Residue replacements in a nanobody against an acetyltransferase

Target acetyltransferase: MSEADKMCAGQYYNPDDKELVKMRVAARLLSEKFNRTSALKLKKRTRILKSLLGKCGKNIYIEPTFNCDYGSNIYIGKNFFANFGLIILDAAEVRIGDNCFIAPQVGIYTATHPIDEQERIQRICYAKPIYIGDSCWIGGHVTINPGVTLGNNVVVASGAVVTKSFGDNVIIAGNPAKIIRHIEPANSVSPAK

Starting nanobody binder, numbered sequentially: QVQLVESGGGSVQAGGSLRLSCAASGNLRNIIVAGWFRQAPGKEREGVAALLTFDGSAYYADSVKGRFTVSLDNAKNTVYLQMNSLKPEDTALYYCAASESISLYRRLDEEKVNYWGQGTQVTVSA

The two are predicted to dock like this:
């Protein structure tokens, strides 16, 4: 298996593989161009994002700076907004639904290293996909760890570290993040807790 | 707009070689990936090879790896496909492709292609 195949399969891989390095350089050239594109050139910013991202829906907006590993493993829905400093390490897939808002300085990290020292010093990596549903609001300085799935209508309070998956209609907070409130849909009666 | 014009197709016997050319013209500033697809009679079009235009890094379908080489001449805005050790199963209509999306490079996904050439026929006889 190639290192790229190992990476996509969630297996241990070497990120210094020549093909993987070239893929990241290609993505970096695009993100650098995006990040230096004037705020007055919105069409150009959007065109660069479409070239970089694996897929995106209509009406997306990302404030510079935006950085990612590959770009091609990032799939976002329509009406996506991200504020300053979004970082997505997309060694595995990152899929984000429709109508999501990302506050400043959020990190979404699929890639990680082994805890074992000898494996780590050999530059071994692995990655787990991250999925975020529709209508999520991710607060500032939030970290989302490898392998996390968030449902629909999840609010992540600023500064949270999301280490596990959560279902629909919750507010999560803290490090590690935990549910602090359930969100009631507009036309429903609150269930007893 | 971008126009792609292929040339160099023809007939050869198995084991032979051919070199395809694809001359690109128009507004090329947003082209990130260039490559080749092929369609054999009665089959769906499939990716053959692609390269990143910034440094010429190449990716190949397994069926052609080691036999075909894709390359770019930036001065002539021309993409080449050198086909060696040709087999009868390489018989197809070959298309030049260009993309503004880096996703084409590794996936050879024709839905990511923005511009197609007209195609050039390659026929490999036993």
């Amino acid at each position: 298996m190639s290192e790229a195949d190992k990476m996509c399969a969630g297996q241990y891989y070497n990120p210094d593989d020549k093909e993987l390095v070239k893929m990241r350089v290609a993505a970096r050239l695009l993100s650098e161009k995006f990040n230096r594109t004037s705020a007055l050139k919105l069409k150009k910013r959007t065109r660069i994002l479409k070239s970089l991202l694996g897929k995106c829906g209509k009406n997306i907006y990302i404030e510079p700076t935006f950085n990612c590993d590959y770009g091609s493993n990032i799939y976002i829905g329509k009406n996506f907004f991200a504020n300053f400093g979004l970082i997505i390490l997309d060694a595995a897939e990152v899929r984000i639904g429709d109508n999501c808002f990302i506050a400043p300085q959020v990190g979404i990290y699929t890639a990680t290293h082994p805890i074992d020292e000898q494996e780590r010093i050999q530059r071994i990596c692995y990655a787990k996909p991250i999925y975020i549903g529709d209508s999520c609001w991710i607060g500032g300085h939030v970290t989302i760890n490898p392998g996390v799935t968030l449902g629909n209508n999840v609010v992540v309070a600023s500064g949270a570290v999301v280490t596990k998956s959560f279902g629909d209609n919750v507010i999560i907070a803290g490090n590690p993040a935990k549910i602090i409130r359930h969100i009631e849909p507009a036309n429903s009666v609150s269930p007893a807790k | 707009q971008v126009q792609l014009v292929e040339s160099g197709g023809g007939s050869v016997q198995a084991g032979g070689s051919l070199r395809l050319s694809c001359a690109a013209s128009g507004n090329l500033r947003n082209i990130i990936v260039a490559g080749w697809f092929r369609q054999a009679p009665g089959k769906e079009r499939e990716g053959v090879a692609a390269l990143l235009t910034f440094d010429g890094s190449a990716y190949y379908a397994d069926s052609v790896k080691g036999r075909f080489t894709v390359s770019l001449d930036n001065a002539k805005n021309t993409v080449y496909l050198q086909m060696n050790s040709l087999k009868p199963e390489d018989t197809a209509l070959y298309y030049c492709a260009a993309s503004e999306s880096i996703s084409l490079y590794r996936r050879l996904d024709e839905e990511k292609v923005n511009y197609w050439g007209q195609g050039t026929q390659v026929t490999v006889s036993a």

All structures and binding effects described here are predicted by computation, not measured.

Problem: Binder Ser101 and Ser103, in CDR3, both change to Gly. The first grazes target Lys50 and Ser51, the second target Leu53, Gly54 and Ser72. How does this mutant compare with the starting design?

Solution: Predicted binding is greatly reduced, and no reliable pose emerges. The glycines may make the loop too flexible. The starting design remains the template, meaning the best design so far.

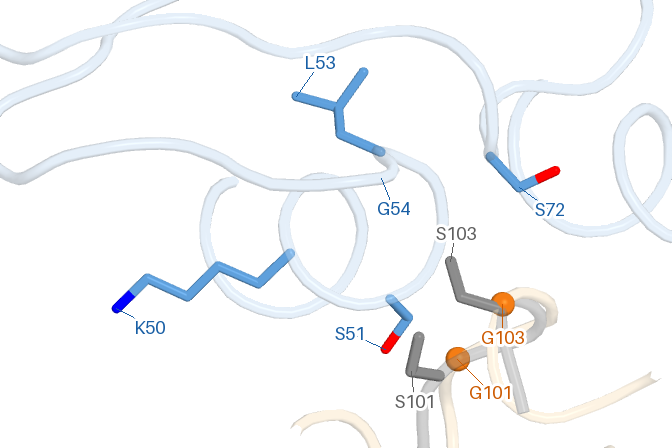
Ser101 and Ser103 to Gly near target Lys50, Ser51 and Ser72, with old side chains gray, new ones orange and target residues blue. In every panel, a dashed line is a polar contact in that particular model; a bond that most other predictions lack is treated as absent in the text.

Problem: Binder Tyr105, in CDR3, rests against target Met23. What does Tyr105 to Asp do?

Solution: The mutant ranks far worse and cannot be placed with confidence. A short, charged side chain probably suits methionine less than an aromatic ring does.

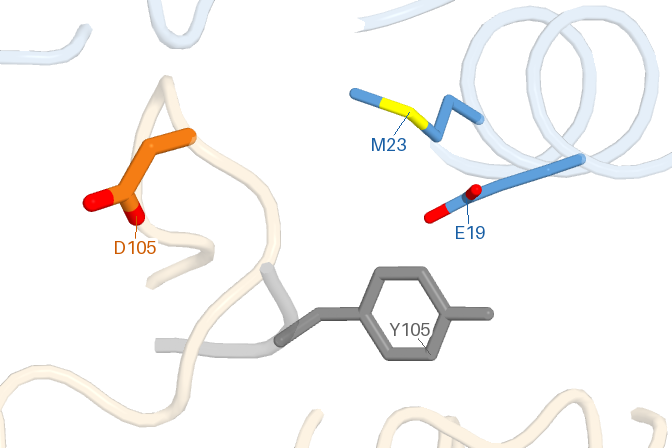
Tyr105 to Asp, overlaid on the template's pose, beside target Glu19 and Met23.

Problem: Binder Phe54 (CDR2) lies against target Val25, Ala26 and Leu29, while binder Glu110 (CDR3) makes no lasting contact. What follows from Phe54 to Tyr with Glu110 to Pro?

Solution: The modelled interaction gets much stronger, and both replacements enter the template. Tyr54 keeps the ring's contacts and hydrogen-bonds to the target's Lys22 backbone, and binder Ser103 settles against target Ser72. The new bond or a stiffer CDR3 may help, but their effects cannot be separated.

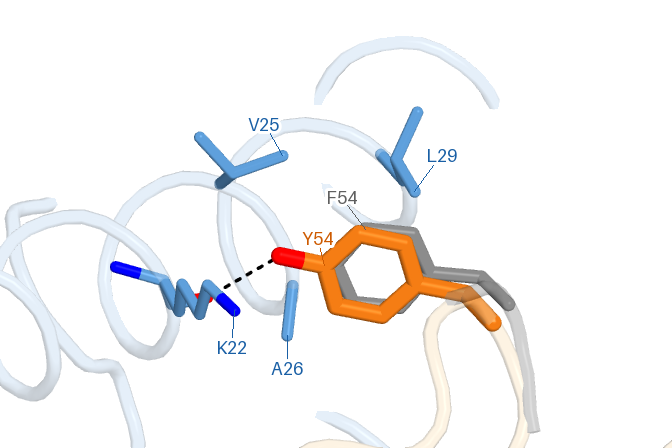
Phe54 to Tyr among target Lys22, Val25, Ala26 and Leu29.

Problem: In CDR2, binder Leu52 touches target Ala26, and binder Asp55 forms a salt bridge with target Lys22. How does Leu52 to Asp with Asp55 to Gln fare?

Solution: It ranks far worse, with no dependable pose. Putting charge against alanine, neutralizing the lysine's partner, or both could be responsible.

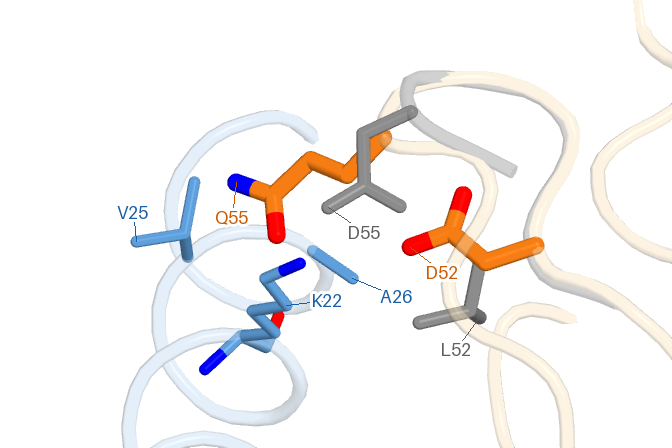
Leu52 to Asp and Asp55 to Gln, overlaid on the template's pose, near target Lys22, Val25 and Ala26.

Problem: Binder Tyr54 bonds to the target's Lys22 backbone. Binder Ile102 (CDR3) contacts target Ala26, Ala27, Leu30 and Leu52 and pairs backbones with target Ser51. What about Tyr54 to Phe with Ile102 to Val?

Solution: Predicted binding is sharply reduced. Phe54 lacks the hydrogen bond and the shorter Val102 misses both alanines, while their other contacts persist. Either loss may matter.

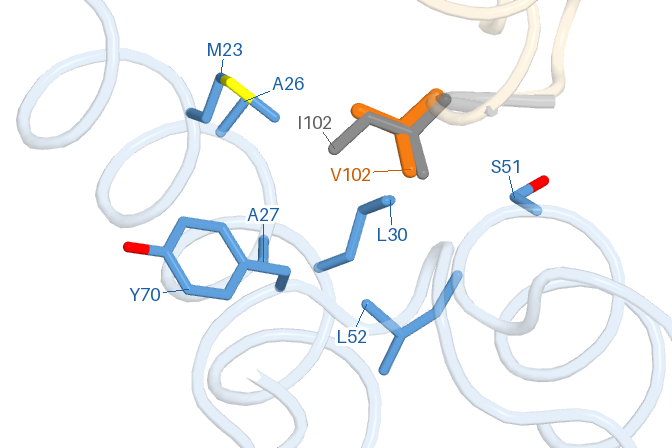
Ile102 to Val among target Ala26, Ala27, Leu30, Ser51 and Leu52.

Problem: Binder Leu52 sits against target Ala26. What is the effect of Leu52 to Phe?

Solution: Predicted binding is improved, and Phe52 joins the template. It keeps Ala26 and reaches target Met23, although binder Ser103 eases off target Ser72. The larger ring probably covers this nonpolar helix surface more fully.

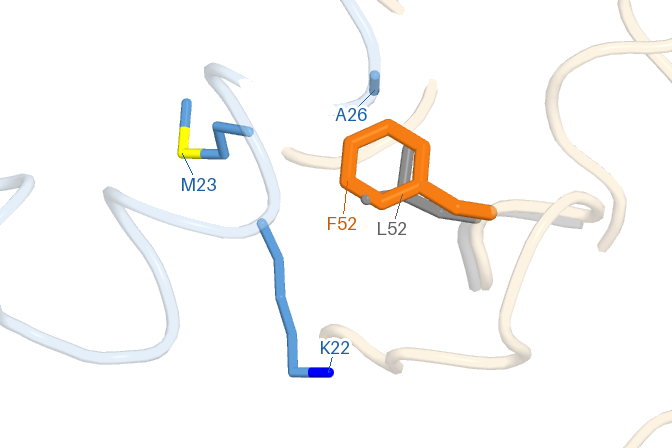
Leu52 to Phe beside target Lys22, Met23 and Ala26.

Problem: Binder Ser103 only brushes target Leu53, Gly54 and Ser72. How does Ser103 to Asp rank?

Solution: It ranks worse. Asp103 presses against target Ser72, but binder Ile102 loses target Ala26, suggesting that the carboxylate disturbs its neighbour's fit.

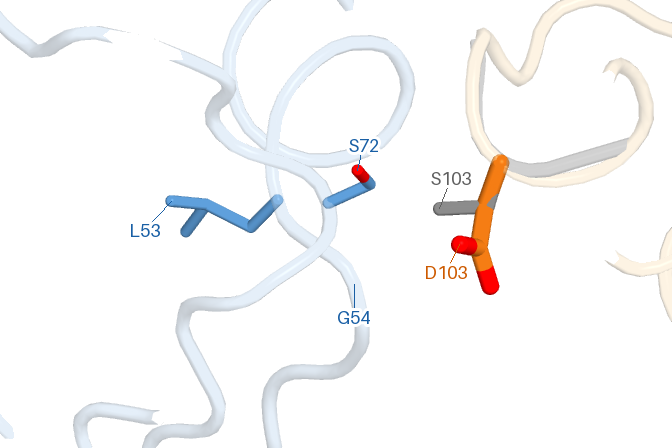
Ser103 to Asp near target Leu53, Gly54 and Ser72.

Problem: Binder Tyr54 covers target Val25, Ala26 and Leu29 and bonds to the Lys22 backbone. What happens with Tyr54 to Arg?

Solution: The modelled interaction gets much weaker. Arg54 retains only Leu29. Despite gains at binder Asn30 and Arg107, binder Phe52 and Ile102 lose some packing and Asp55 its salt bridge. A flexible, charged chain is likely a poor substitute for a ring on this patch.

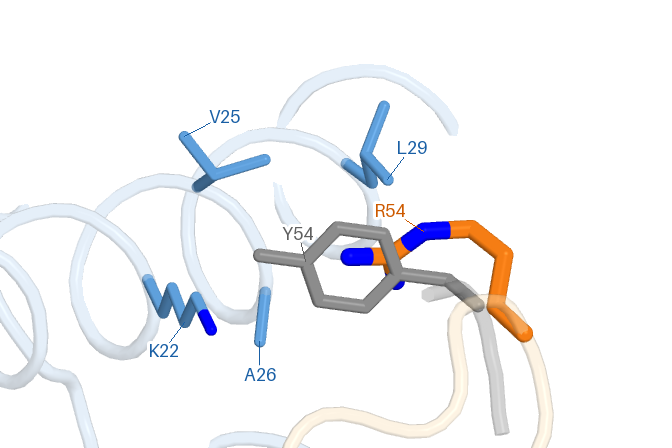
Tyr54 to Arg beside target Lys22, Val25, Ala26 and Leu29.

Problem: Binder Asn30, in CDR1, lightly contacts target Lys33 and Arg47. What does Asn30 to Tyr bring?

Solution: The mutant ranks far worse, and its placement is uncertain. The ring may be too bulky, but such faint contacts do not explain the result.

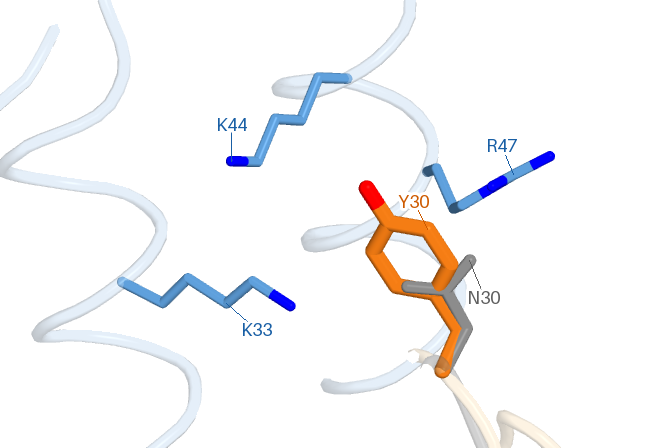
Asn30 to Tyr, overlaid on the template's pose, near target Lys33, Lys44 and Arg47.

Problem: Binder Phe52 spans target Met23 and Ala26. How does Phe52 to Val compare?

Solution: Predicted binding is greatly reduced. Val52 scarcely reaches Ala26, binder Tyr54 trades target Lys22 and Val25 for Leu30 and the Ala26 backbone, and binder Asp55 loses its salt bridge. With Phe also ahead of Leu, nonpolar reach seems important here.

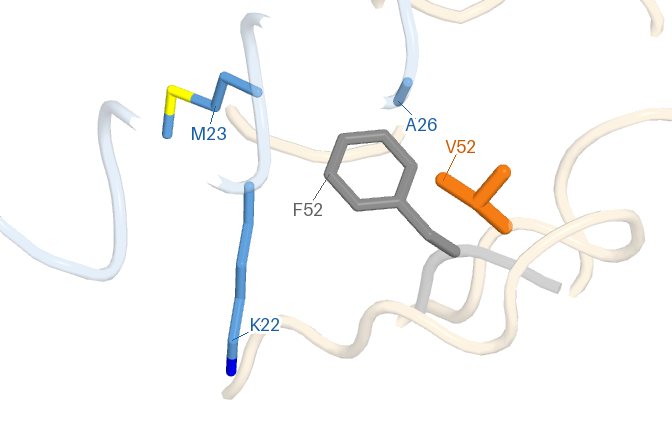
Phe52 to Val beside target Lys22, Met23 and Ala26.

Problem: Binder Arg106, in CDR3, touches target Ala4 and Met23 and forms salt bridges with target Asp5 and Glu19. What follows from Arg106 to Pro?

Solution: The modelled interaction is much weaker. The pose shifts, Pro106 keeps only Met23, and binder Phe52 and Tyr54 lose contacts. Lost charge pairing is a likely cause, perhaps alongside backbone strain.

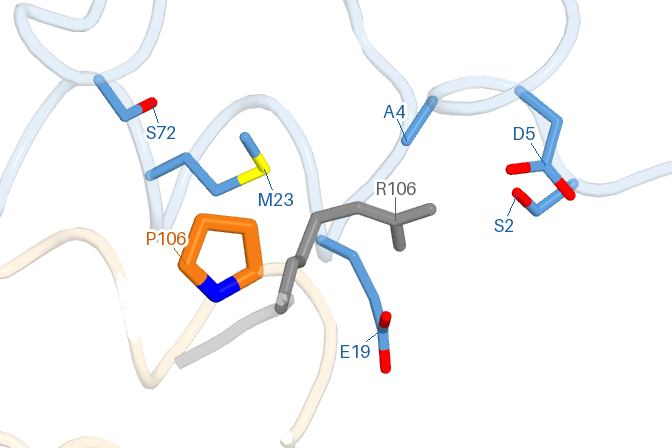
Arg106 to Pro near target Ala4, Asp5, Glu19 and Met23.

Problem: Binder Arg106 pairs with target Asp5 and Glu19 in the template. What about Arg106 to Phe?

Solution: This mutant ranks far worse. In a shifted pose, Phe106 meets target Met23, Ala26 and Ser72, while binder Tyr54 bonds to target Lys33 instead of Lys22. New packing apparently cannot make up for the salt bridges.

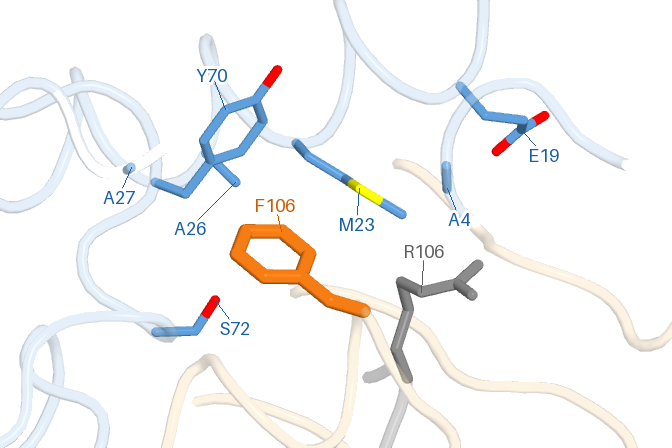
Arg106 to Phe among target Glu19, Met23, Ala26 and Ser72.

Problem: Binder Ser57, in CDR2, touches and hydrogen-bonds to target Lys22. How does Ser57 to Phe fare?

Solution: It ranks better and becomes the template. Phe57 lies across target Lys18, Glu19 and Lys22, while binder Phe52 gains packing with Lys22 and binder Tyr105 with Glu19. Covering the carbon stems of these charged residues probably outweighs the lost hydrogen bond.

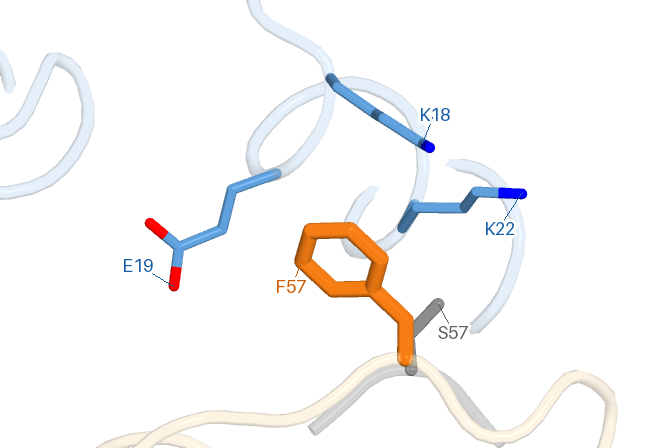
Ser57 to Phe beside target Lys18, Glu19 and Lys22.

Problem: Binder Glu100, in CDR3, has a salt bridge to target Arg47 and a backbone hydrogen bond to target Ser51. What does Glu100 to Leu do?

Solution: Predicted binding is essentially unchanged, so the template keeps Glu100. The backbone bond survives, and the lost salt bridge seems to offer little net benefit.

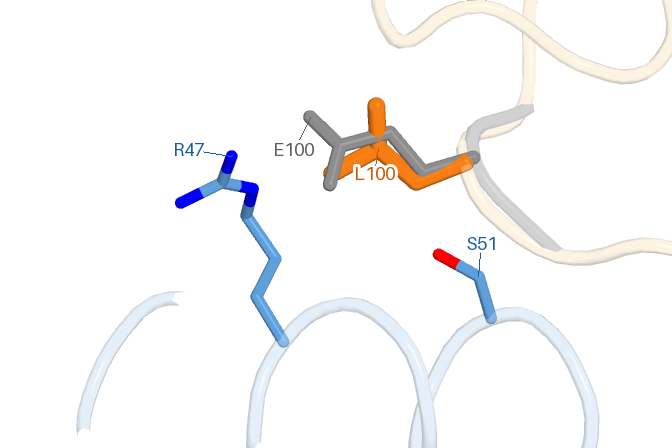
Glu100 to Leu near target Arg47 and Ser51.

Problem: Binder Asp55 leans on target Lys22 and pairs with its charge. What is the effect of Asp55 to Leu?

Solution: The modelled interaction gets far weaker. Leu55 meets target Val25 and Ala26 instead, binder Phe52 and Tyr54 lose Lys22, and Tyr54 also loses Val25. The salt bridge may help position the whole of CDR2.

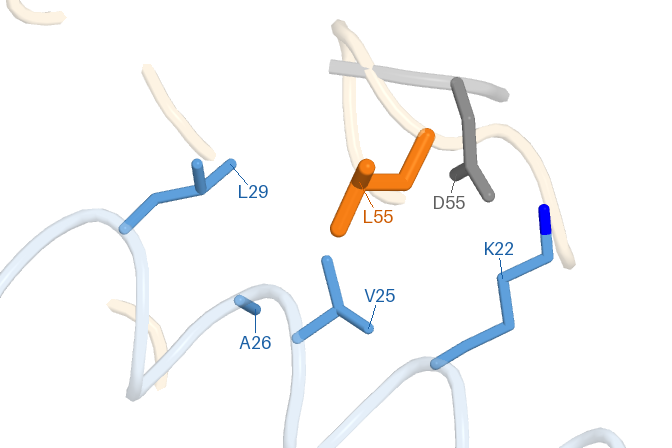
Asp55 to Leu beside target Lys22, Val25, Ala26 and Leu29.

Problem: Binder Arg106 engages target Ala4, Asp5, Glu19 and Met23. How does Arg106 to Gly compare?

Solution: Predicted binding is strongly reduced. Gly106 holds no stable contact, and binder Glu100 loses its salt bridge. Pro, Phe and Gly all lack arginine's positive charge, which plausibly explains their shared outcome.

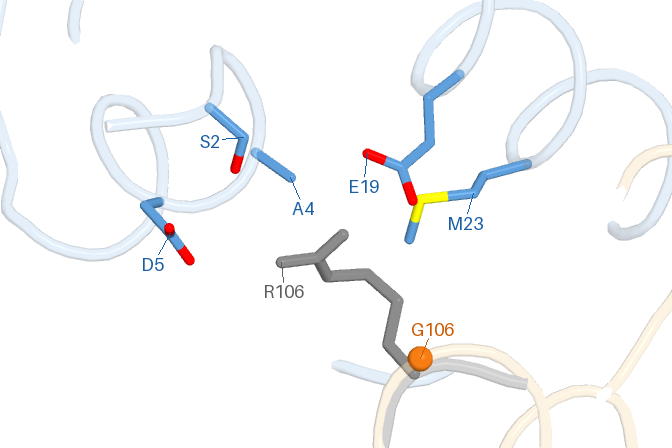
Arg106 to Gly near target Ala4, Asp5, Glu19 and Met23.

Problem: In CDR2, binder Phe52 covers target Lys22, Met23 and Ala26, while binder Tyr59 skims target Glu19. What happens with Phe52 to Arg and Tyr59 to Phe?

Solution: The mutant ranks far worse and has no trustworthy pose. Charge on the nonpolar patch is a plausible cause, though the missing Tyr59 hydroxyl may contribute.

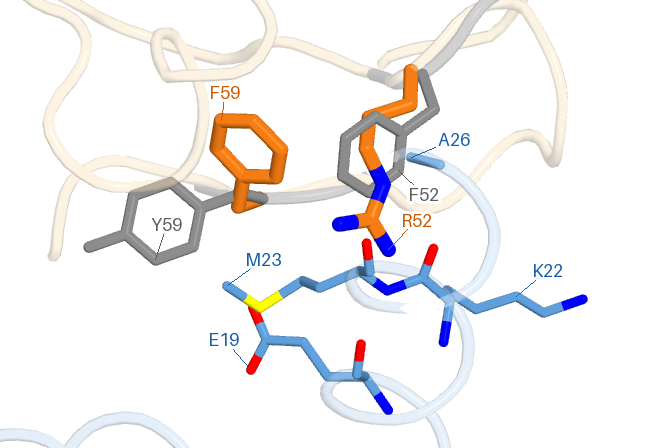
Phe52 to Arg and Tyr59 to Phe, overlaid on the template's pose, near target Glu19, Lys22, Met23 and Ala26.

The best design carries Leu52 to Phe, Phe54 to Tyr, Ser57 to Phe and Glu110 to Pro. It ranks far better than the start and has a confidently predicted interface.

Final sequence: QVQLVESGGGSVQAGGSLRLSCAASGNLRNIIVAGWFRQAPGKEREGVAALFTYDGFAYYADSVKGRFTVSLDNAKNTVYLQMNSLKPEDTALYYCAASESISLYRRLDPEKVNYWGQGTQVTVSA

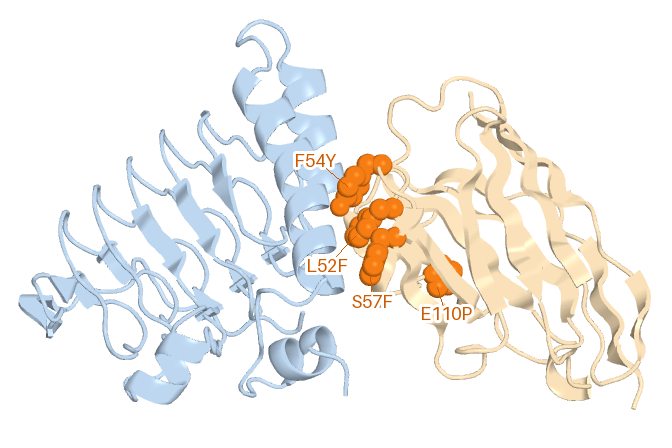
The final complex, with the target pale blue, the binder pale orange and side chains that differ from the start as orange spheres.

Against this target, the predictions favor aromatic rings at binder positions 52, 54 and 57, covering the target's helical surface from Lys18 to Leu29. They also favor charge pairing of binder Asp55 with target Lys22, and of binder Arg106 with target Asp5 and Glu19. Binder Tyr105 suits target Met23, and binder Ile102 fits among target Ala26, Ala27, Leu30 and Leu52, although the individual worth of Ile102, Pro110 and the Tyr54 hydroxyl remains unresolved. Binder position 100 accepts either Glu or Leu.

On the binder, the predictions argue against a small side chain at 52, Arg at 54, Asp at 103 or 105, Tyr at 30, glycines together at 101 and 103, and removing the charge at 55 or 106.